# Substitutions in a nanobody directed at acylphosphatase

The target, acylphosphatase: MNTYKLIVTGRVQKVGYRRFVIEMAETLGYRGYVKNTTDGNVEVVINASYEEDLEFFISKLYDGSMFSHVEDVTCQKIDSCIFRSFEKRS

The starting nanobody, numbered sequentially along the chain: QVQLVESGGGMVQPGGSLRLSCAASGFSVSDYLMSWVRRAPGKGPEWVSDILSSNGPLYYADSVKGRFTISRDNAKNTLYLQMNSLKPEDTALYYCVKLDYSGGVFRRSWGQGTQVTVSS

Computed backbone of the complex, before any changes:
Amino acid sequence: MNTYKLIVTGRVQKVGYRRFVIEMAETLGYRGYVKNTTDGNVEVVINASYEEDLEFFISKLYDGSMFSHVEDVTCQKIDSCIFRSFEKRS
Amino acid sequence: QVQLVESGGGMVQPGGSLRLSCAASGFSVSDYLMSWVRRAPGKGPEWVSDILSSNGPLYYADSVKGRFTISRDNAKNTLYLQMNSLKPEDTALYYCVKLDYSGGVFRRSWGQGTQVTVSS
């Protein structure tokens, strides 16, 4: 089980994007959290065991909410932290 | 150099069928998550279907499930979208999309699109 930190750039704050990510992650069974960053992006941290699960999640982040627009998603593998649920952290 | 060239669009009556193709070069379609995304007149992009980089599952938007089939031919390095039982609301510019990953960044590569028009 790996832990990945994703930074989602684009028109992603104040457009319902975090709510979209929470609902999508809960529906698909991903664990982690989502939060806004001070520089106008969205941070998403997830647990994933397989590269395919990570890639699928990234694809869904691009779908977005009605008014959002995703430009890029940066991905960094970070020190393992196992989550029990998917949370909004502001 | 990554290139995606869509073809197979056209005009068709409701209930008809079309098969879209996406000829890929500069990479193997079997190695990447590939998508079809469409843009109807006056609307933003709408995801249609995904095919994962391995023998993983196929995914469809609810609006097309049961009517559209995504596939690929690895020998021809080509992605397909078989569209059956077409409806006027399927009218859109259809794009082939590759999920790129380089230097720690995921980004989409898009083709030019192929127009599908469903009208009587």
């Amino acid at each position: 089980m790996n832990t990945y930190k994703l930074i989602v750039t684009g028109r992603v704050q104040k457009v319902g994007y975090r709510r979209f990510v929470i609902e999508m992650a809960e529906t698909l069974g991903y664990r982690g959290y989502v939060k806004n960053t001070t520089d106008g992006n969205v941070e998403v941290v997830i647990n994933a065991s397989y590269e395919e699960d990570l890639e699928f999640f990234i694809s869904k982040l691009y779908d977005g909410s009605m008014f959002s627009h995703v430009e890029d998603v940066t991905c960094q593998k970070i020190d393992s932290c196992i989550f029990r649920s998917f949370e909004k952290r502001s | 150099q990554v290139q995606l060239v869509e073809s197979g669009g056209g005009m068709v009556q409701p209930g008809g069928s079309l098969r879209l193709s996406c000829a890929a070069s500069g990479f193997s379609v079997s190695d990447y998550l590939m998508s079809w995304v469409r843009r109807a007149p006056g609307k933003g992009p709408e995801w249609v279907s995904d095919i994962l980089s391995s023998n993983g599952p196929l995914y469809y938007a609810d609006s097309v499930k049961g009517r559209f089939t995504i596939s690929r031919d690895n020998a021809k390095n080509t992605l397909y979208l078989q569209m059956n039982s077409l409806k006027p609301e399927d009218t859109a510019l259809y794009y082939c999309v590759k999920l790129d990953y380089s230097g720690g960044v995921f980004r989409r590569s898009w083709g030019q699109g192929t127009q599908v028009t469903v009208s009587s």

All structures and binding effects here were computed, and it would take experiments to confirm them.

## 1. L52D

L52D, in CDR2, weakened predicted binding relative to the starting design, which remained the reference. The leucine had rested against E52 in a target helix, and the variant could not be placed reliably on the target. Aspartate probably removed useful nonpolar contact while bringing a negative charge close to that glutamate.

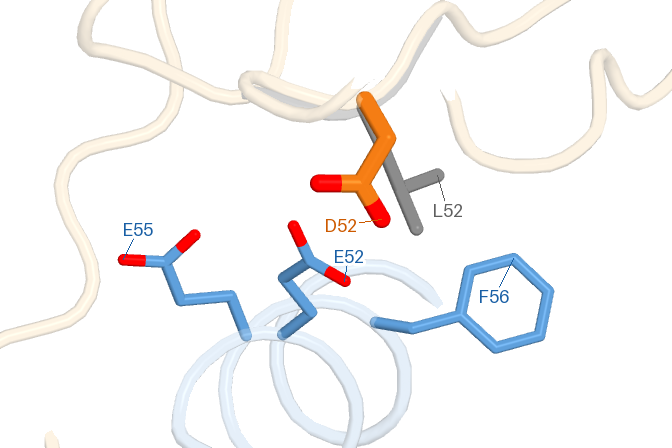
L52D laid onto the reference pose, with the old side chain in gray, the new one in orange and target E52, E55 and F56 in blue. The close-ups each come from a single predicted structure, whose polar contacts are dashed; some don't hold up in repeat predictions, and the text doesn't count them.

## 2. Y101F and R108E

Two CDR3 substitutions, Y101F and R108E, together had a negative predicted effect and were dropped. Binder Y101 had only grazed target C75, while binder R108 lay against target Y62. No dependable complex emerged for the variant. The charge reversal was a plausible cause, since the target carries the acidic D63 next to Y62, but neither substitution was tested alone.

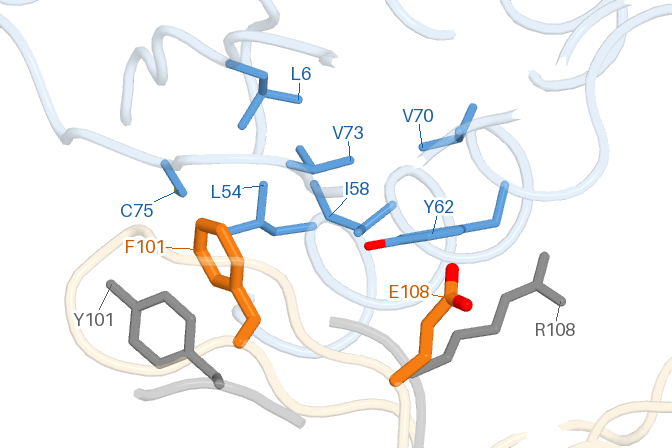
R108E and Y101F laid onto the reference pose, with target residues including I58, Y62, V73 and C75.

## 3. Y101R

With Y101R in CDR3, predicted binding became much stronger. In place of the tyrosine's marginal contact with target C75, the arginine formed a salt bridge with E51 in a helical part of the target. Its long, positively charged side chain appeared to turn an underused position into an electrostatic anchor. This variant became the reference.

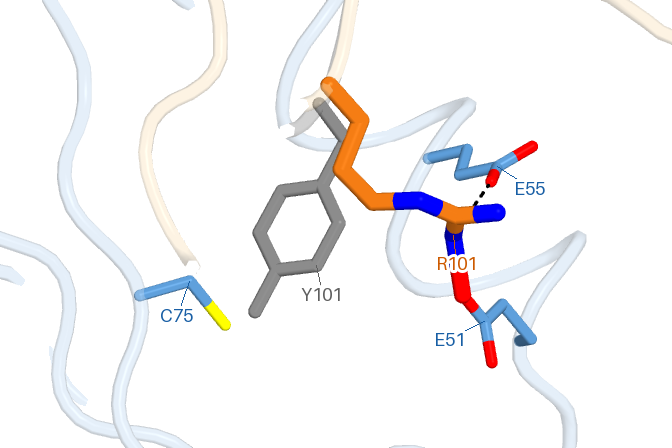
Y101R with target E51, E55 and C75.

## 4. L99I

The predicted effect of L99I, also in CDR3, was strongly negative, so leucine was retained. It had packed against target E55 and I58, whereas the isoleucine variant had no well-defined position on the target. The two side chains share size and hydrophobic character, but isoleucine branches closer to the backbone. The result suggested that shape mattered here, either for fitting against the helix or for setting the loop's conformation.

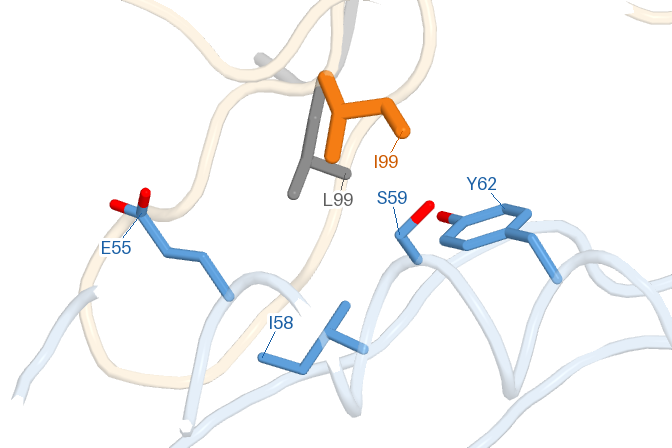
L99I superimposed on the reference pose, with target E55, I58, S59 and Y62.

## 5. Y59R

Y59R in CDR2 gave weaker predicted binding and was not kept. The arginine preserved the tyrosine's contact with target F56 and added a salt bridge to target D53, but the bridge between binder D50 and target K60 disappeared. One ion pair was thus exchanged for another, and arginine may also have been a poorer partner for F56 than an aromatic ring.

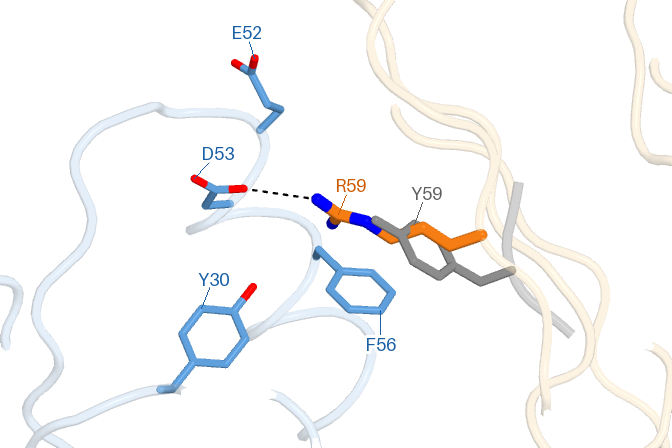
Y59R with target Y30, E52, D53 and F56.

## 6. Y59W and R101Q

Combining Y59W in CDR2 with R101Q in CDR3 made predicted binding much weaker, and the reference stood. Binder Y59 had contacted target F56 and binder R101 had paired with target E51, but the variant's arrangement was too uncertain to assign contacts. Neutral glutamine cannot form a salt bridge, which likely explained some of the loss. Any cost of the bulkier tryptophan could not be separated out.

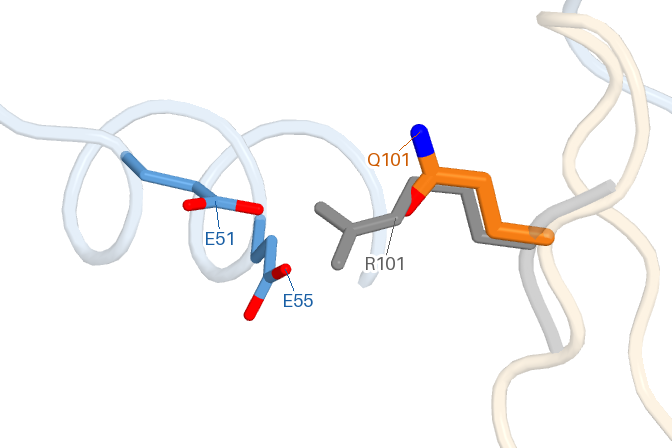
R101Q with target E51 and E55.

## 7. D50F

D50F, in CDR2, had a negative predicted effect, and aspartate stayed. The salt bridge to target K60 gave way to packing of the new ring against target F56 and K60, while binder L99 lost contact with target I58. The added nonpolar surface apparently did not repay the loss of the charge pair, and its bulk may have disturbed the fit of CDR3.

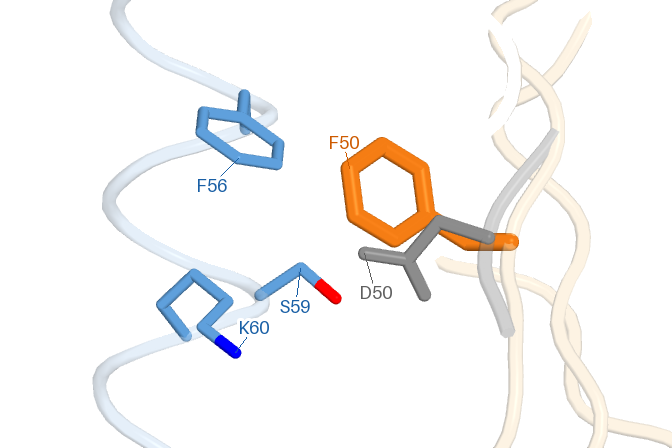
D50F with target F56, S59 and K60.

## 8. R108K

R108K in CDR3 left predicted binding about the same and was not adopted. The arginine had hydrogen-bonded to the backbone of target S59, lain against Y62 and formed a salt bridge with D63. Lysine kept the first two interactions and lacked the third, adding packing and another hydrogen bond at S59.

Elsewhere, binder D50 lost its bridge to target K60, and binder L99 its contact with target I58. The new contacts may have compensated. Since those losses had also appeared in variants 5 and 7, they were probably not the whole explanation there.

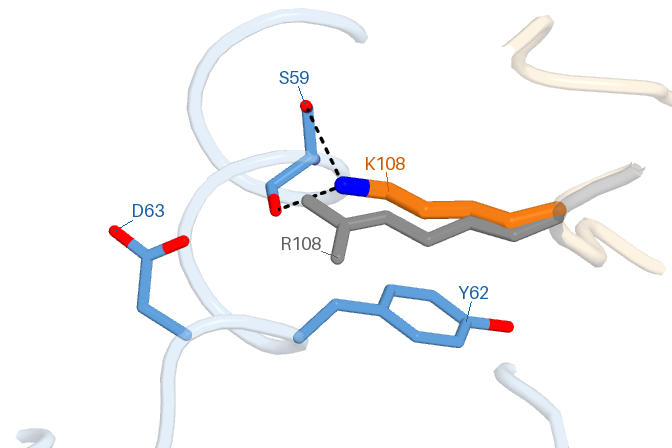
R108K with target S59, Y62 and D63.

## 9. Y59F and L99F

When Y59F in CDR2 was paired with L99F in CDR3, the predicted effect was large and negative, and both were discarded. In the reference, binder Y59 met target F56 and binder L99 met target E55 and I58. The variant yielded no trustworthy model of the complex. A phenyl ring might have crowded position 99, consistent with its sensitivity to isoleucine, although removing the hydroxyl of Y59 could also have contributed.

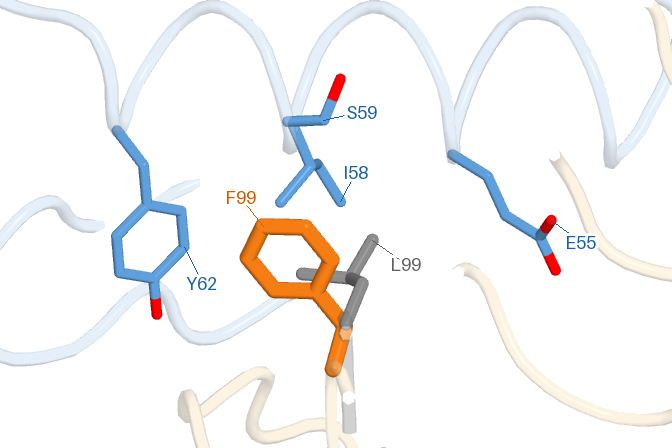
L99F with target E55, I58, S59 and Y62.

## 10. V105T

The CDR3 substitution V105T was essentially neutral for predicted binding, leaving the reference unchanged. Threonine sat against D72 on a target strand, as valine had. The two have nearly the same branched shape, and this contact seemed to tolerate a hydroxyl in place of a methyl group.

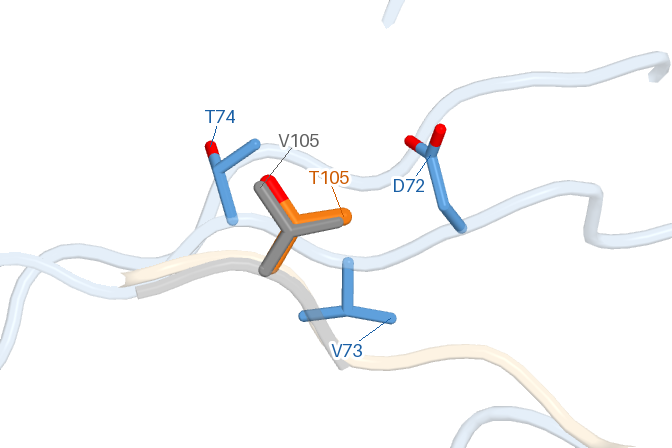
V105T with target D72, V73 and T74.

## 11. R101Y and V105T

R101Y and V105T together, both in CDR3, produced much weaker predicted binding and were not carried forward. Binder R101 had bridged to target E51 and binder V105 had touched target D72, but no reliable pose was found for the variant. Because V105T alone had been neutral, the return to tyrosine was the likely cause. This agreed with variants 3 and 6 in pointing to the value of a positive charge near E51.

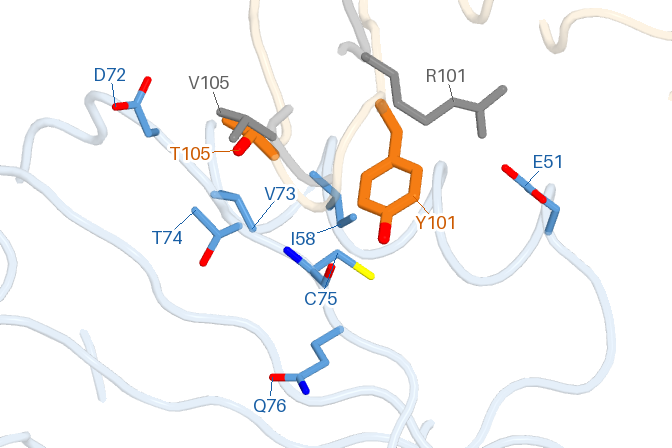
R101Y and V105T laid onto the reference pose, with target residues including E51, I58, D72 and C75.

## 12. Y32S and G56K

Y32S in CDR1 and G56K in CDR2 jointly had a positive predicted effect, and the variant became the reference. Binder position 32 made no persistent target contact before or after. Binder G56 had made none either, but the lysine reached target D53 to form a salt bridge. Binder S54 also gained a backbone hydrogen bond with target E52, and binder L99 gained contact with target Y62.

A further positive charge facing this acidic stretch offered the simplest explanation. An indirect contribution from Y32S remained possible, so the gain belonged to the pair.

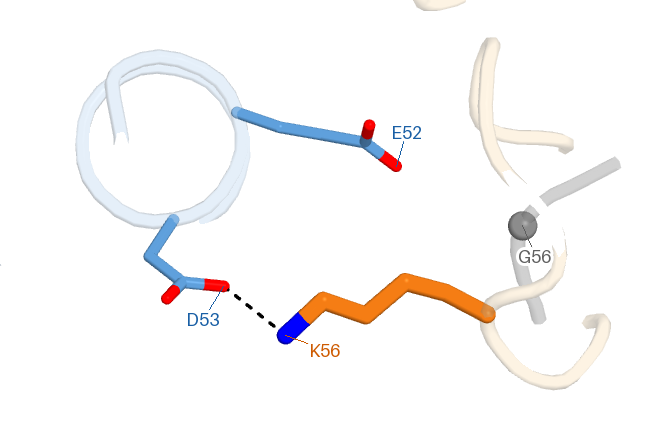
G56K with target E52 and D53, the previous binder laid onto the new pose.

## 13. K56D and R108K

After K56D in CDR2 and R108K in CDR3, predicted binding was weaker, so the reference was kept. Binder K56 had paired with target D53, while the aspartate found no stable partner. Binder K108 again traded the bridge to target D63 for additional contact with target S59. Framework residue W47 of the binder also lost touch with D63, and binder L99 with target I58 and Y62.

R108K had been neutral on the earlier reference, which made the charge reversal near target E52 and D53 the likelier cause, though a combined effect could not be excluded.

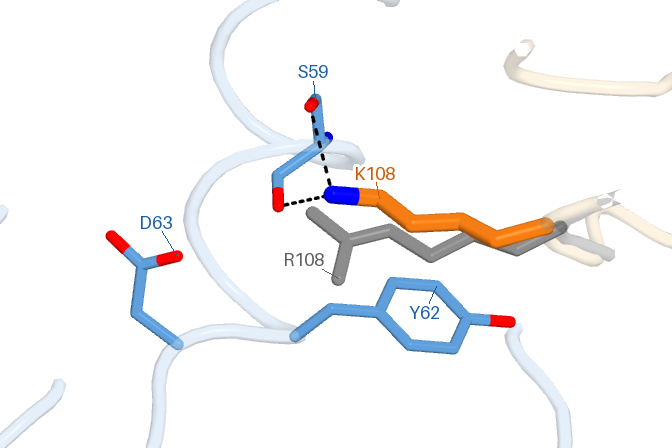
R108K beside target S59, Y62 and D63.

## 14. D100Q

D100Q in CDR3 strengthened predicted binding and was carried into the new reference. Neither side chain made lasting contact with the target, and the differences appeared elsewhere. Binder S53 gained a backbone hydrogen bond with target E52 as binder S54 lost its hydrogen bonds to that residue, and binder L33 lost contact with target S59.

These shifts did not clearly explain the gain. Removing a negative charge may have eased longer-range repulsion from the acidic target surface, or altered how the loop settled.

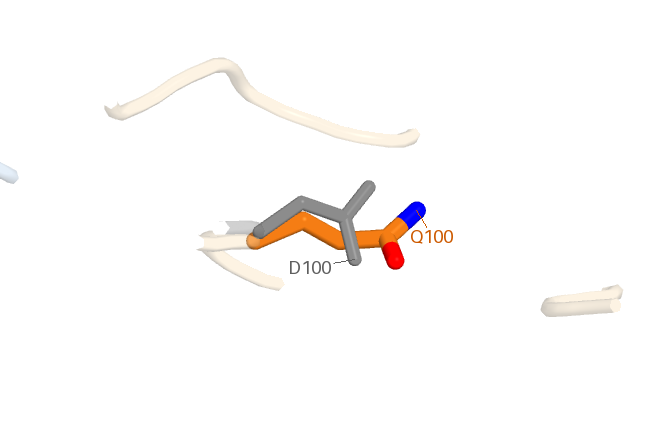
D100Q, with no target residue close enough to be drawn.

## 15. L52H

L52H in CDR2 had a strongly negative predicted effect and was rejected. The leucine had packed against target E52 and F56. Histidine still touched E52 but left F56, instead contacting and hydrogen-bonding to target E55. Binder S53 lost its backbone hydrogen bond with E52, and binder L99 its contact with target Y62. Taken with L52D, this suggested that a well-fitting nonpolar side chain was worth more here than an extra polar interaction.

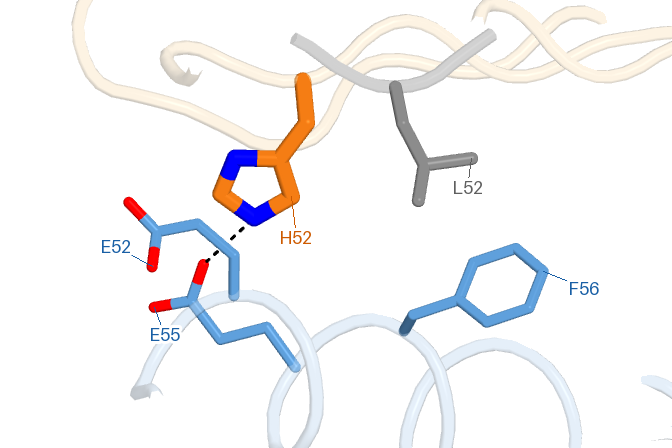
L52H with target E52, E55 and F56.

## 16. S28A

S28A, in CDR1, made no appreciable difference to predicted binding, and serine was kept. Neither residue engaged the target consistently, so the hydroxyl appeared to contribute little to the interface.

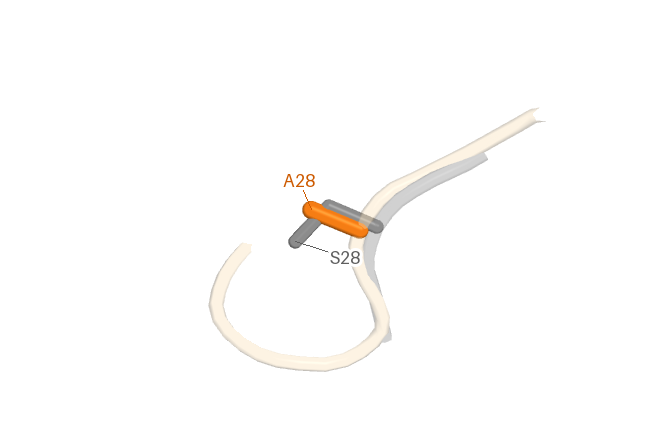
S28A, with no target residue near enough to show.

## The resulting design

Variant 14 was the best overall, with much stronger predicted binding than the starting design and a confidently modelled interface. It carried Y32S, G56K, D100Q and Y101R.

Its sequence: QVQLVESGGGMVQPGGSLRLSCAASGFSVSDSLMSWVRRAPGKGPEWVSDILSSNKPLYYADSVKGRFTISRDNAKNTLYLQMNSLKPEDTALYYCVKLQRSGGVFRRSWGQGTQVTVSS

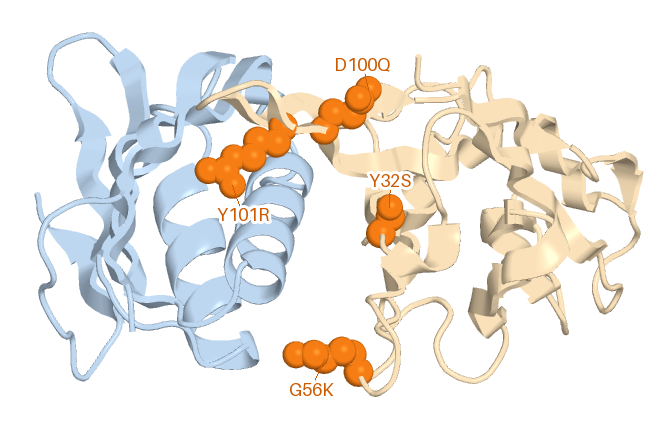
The whole final complex, with the target in pale blue, the binder in pale orange and side chains that differ from the start as orange spheres.

## What the predictions favored against acylphosphatase

The predictions favored positive side chains facing the target's acidic residues. The clearest case was binder R101 against target E51. Binder R107 and R108 paired with target D72 and D63, respectively, although lysine alone was tolerated at 108. Lysine at binder position 56 had less direct support: it arrived with Y32S, and its bridge to target D53 was not among the final model's contacts. Neutral glutamine was preferred to aspartate at binder position 100, but binder D50, which faced target K60, fared better than phenylalanine.

Against the helical surface, the predictions favored leucine at two binder positions, L52 on target E52 and F56, and L99 on target E55, I58 and Y62. Tyrosine was the best-supported choice at binder position 59, against target L28 and F56. Binder L33 and W47 added packing, S53 hydrogen-bonded to target E52, and binder G104 and F106 joined backbone to backbone with the target strand at C75 and V73. Those positions were never varied, so their side-chain preferences remained untested.

Binder positions 28 and 105 tolerated small changes. The choices to avoid, by these predictions, were aspartate or histidine at binder position 52, a differently shaped side chain at 99, arginine at 59, loss of the positive charge at 101 and, more tentatively, acidic residues at 56 or 108.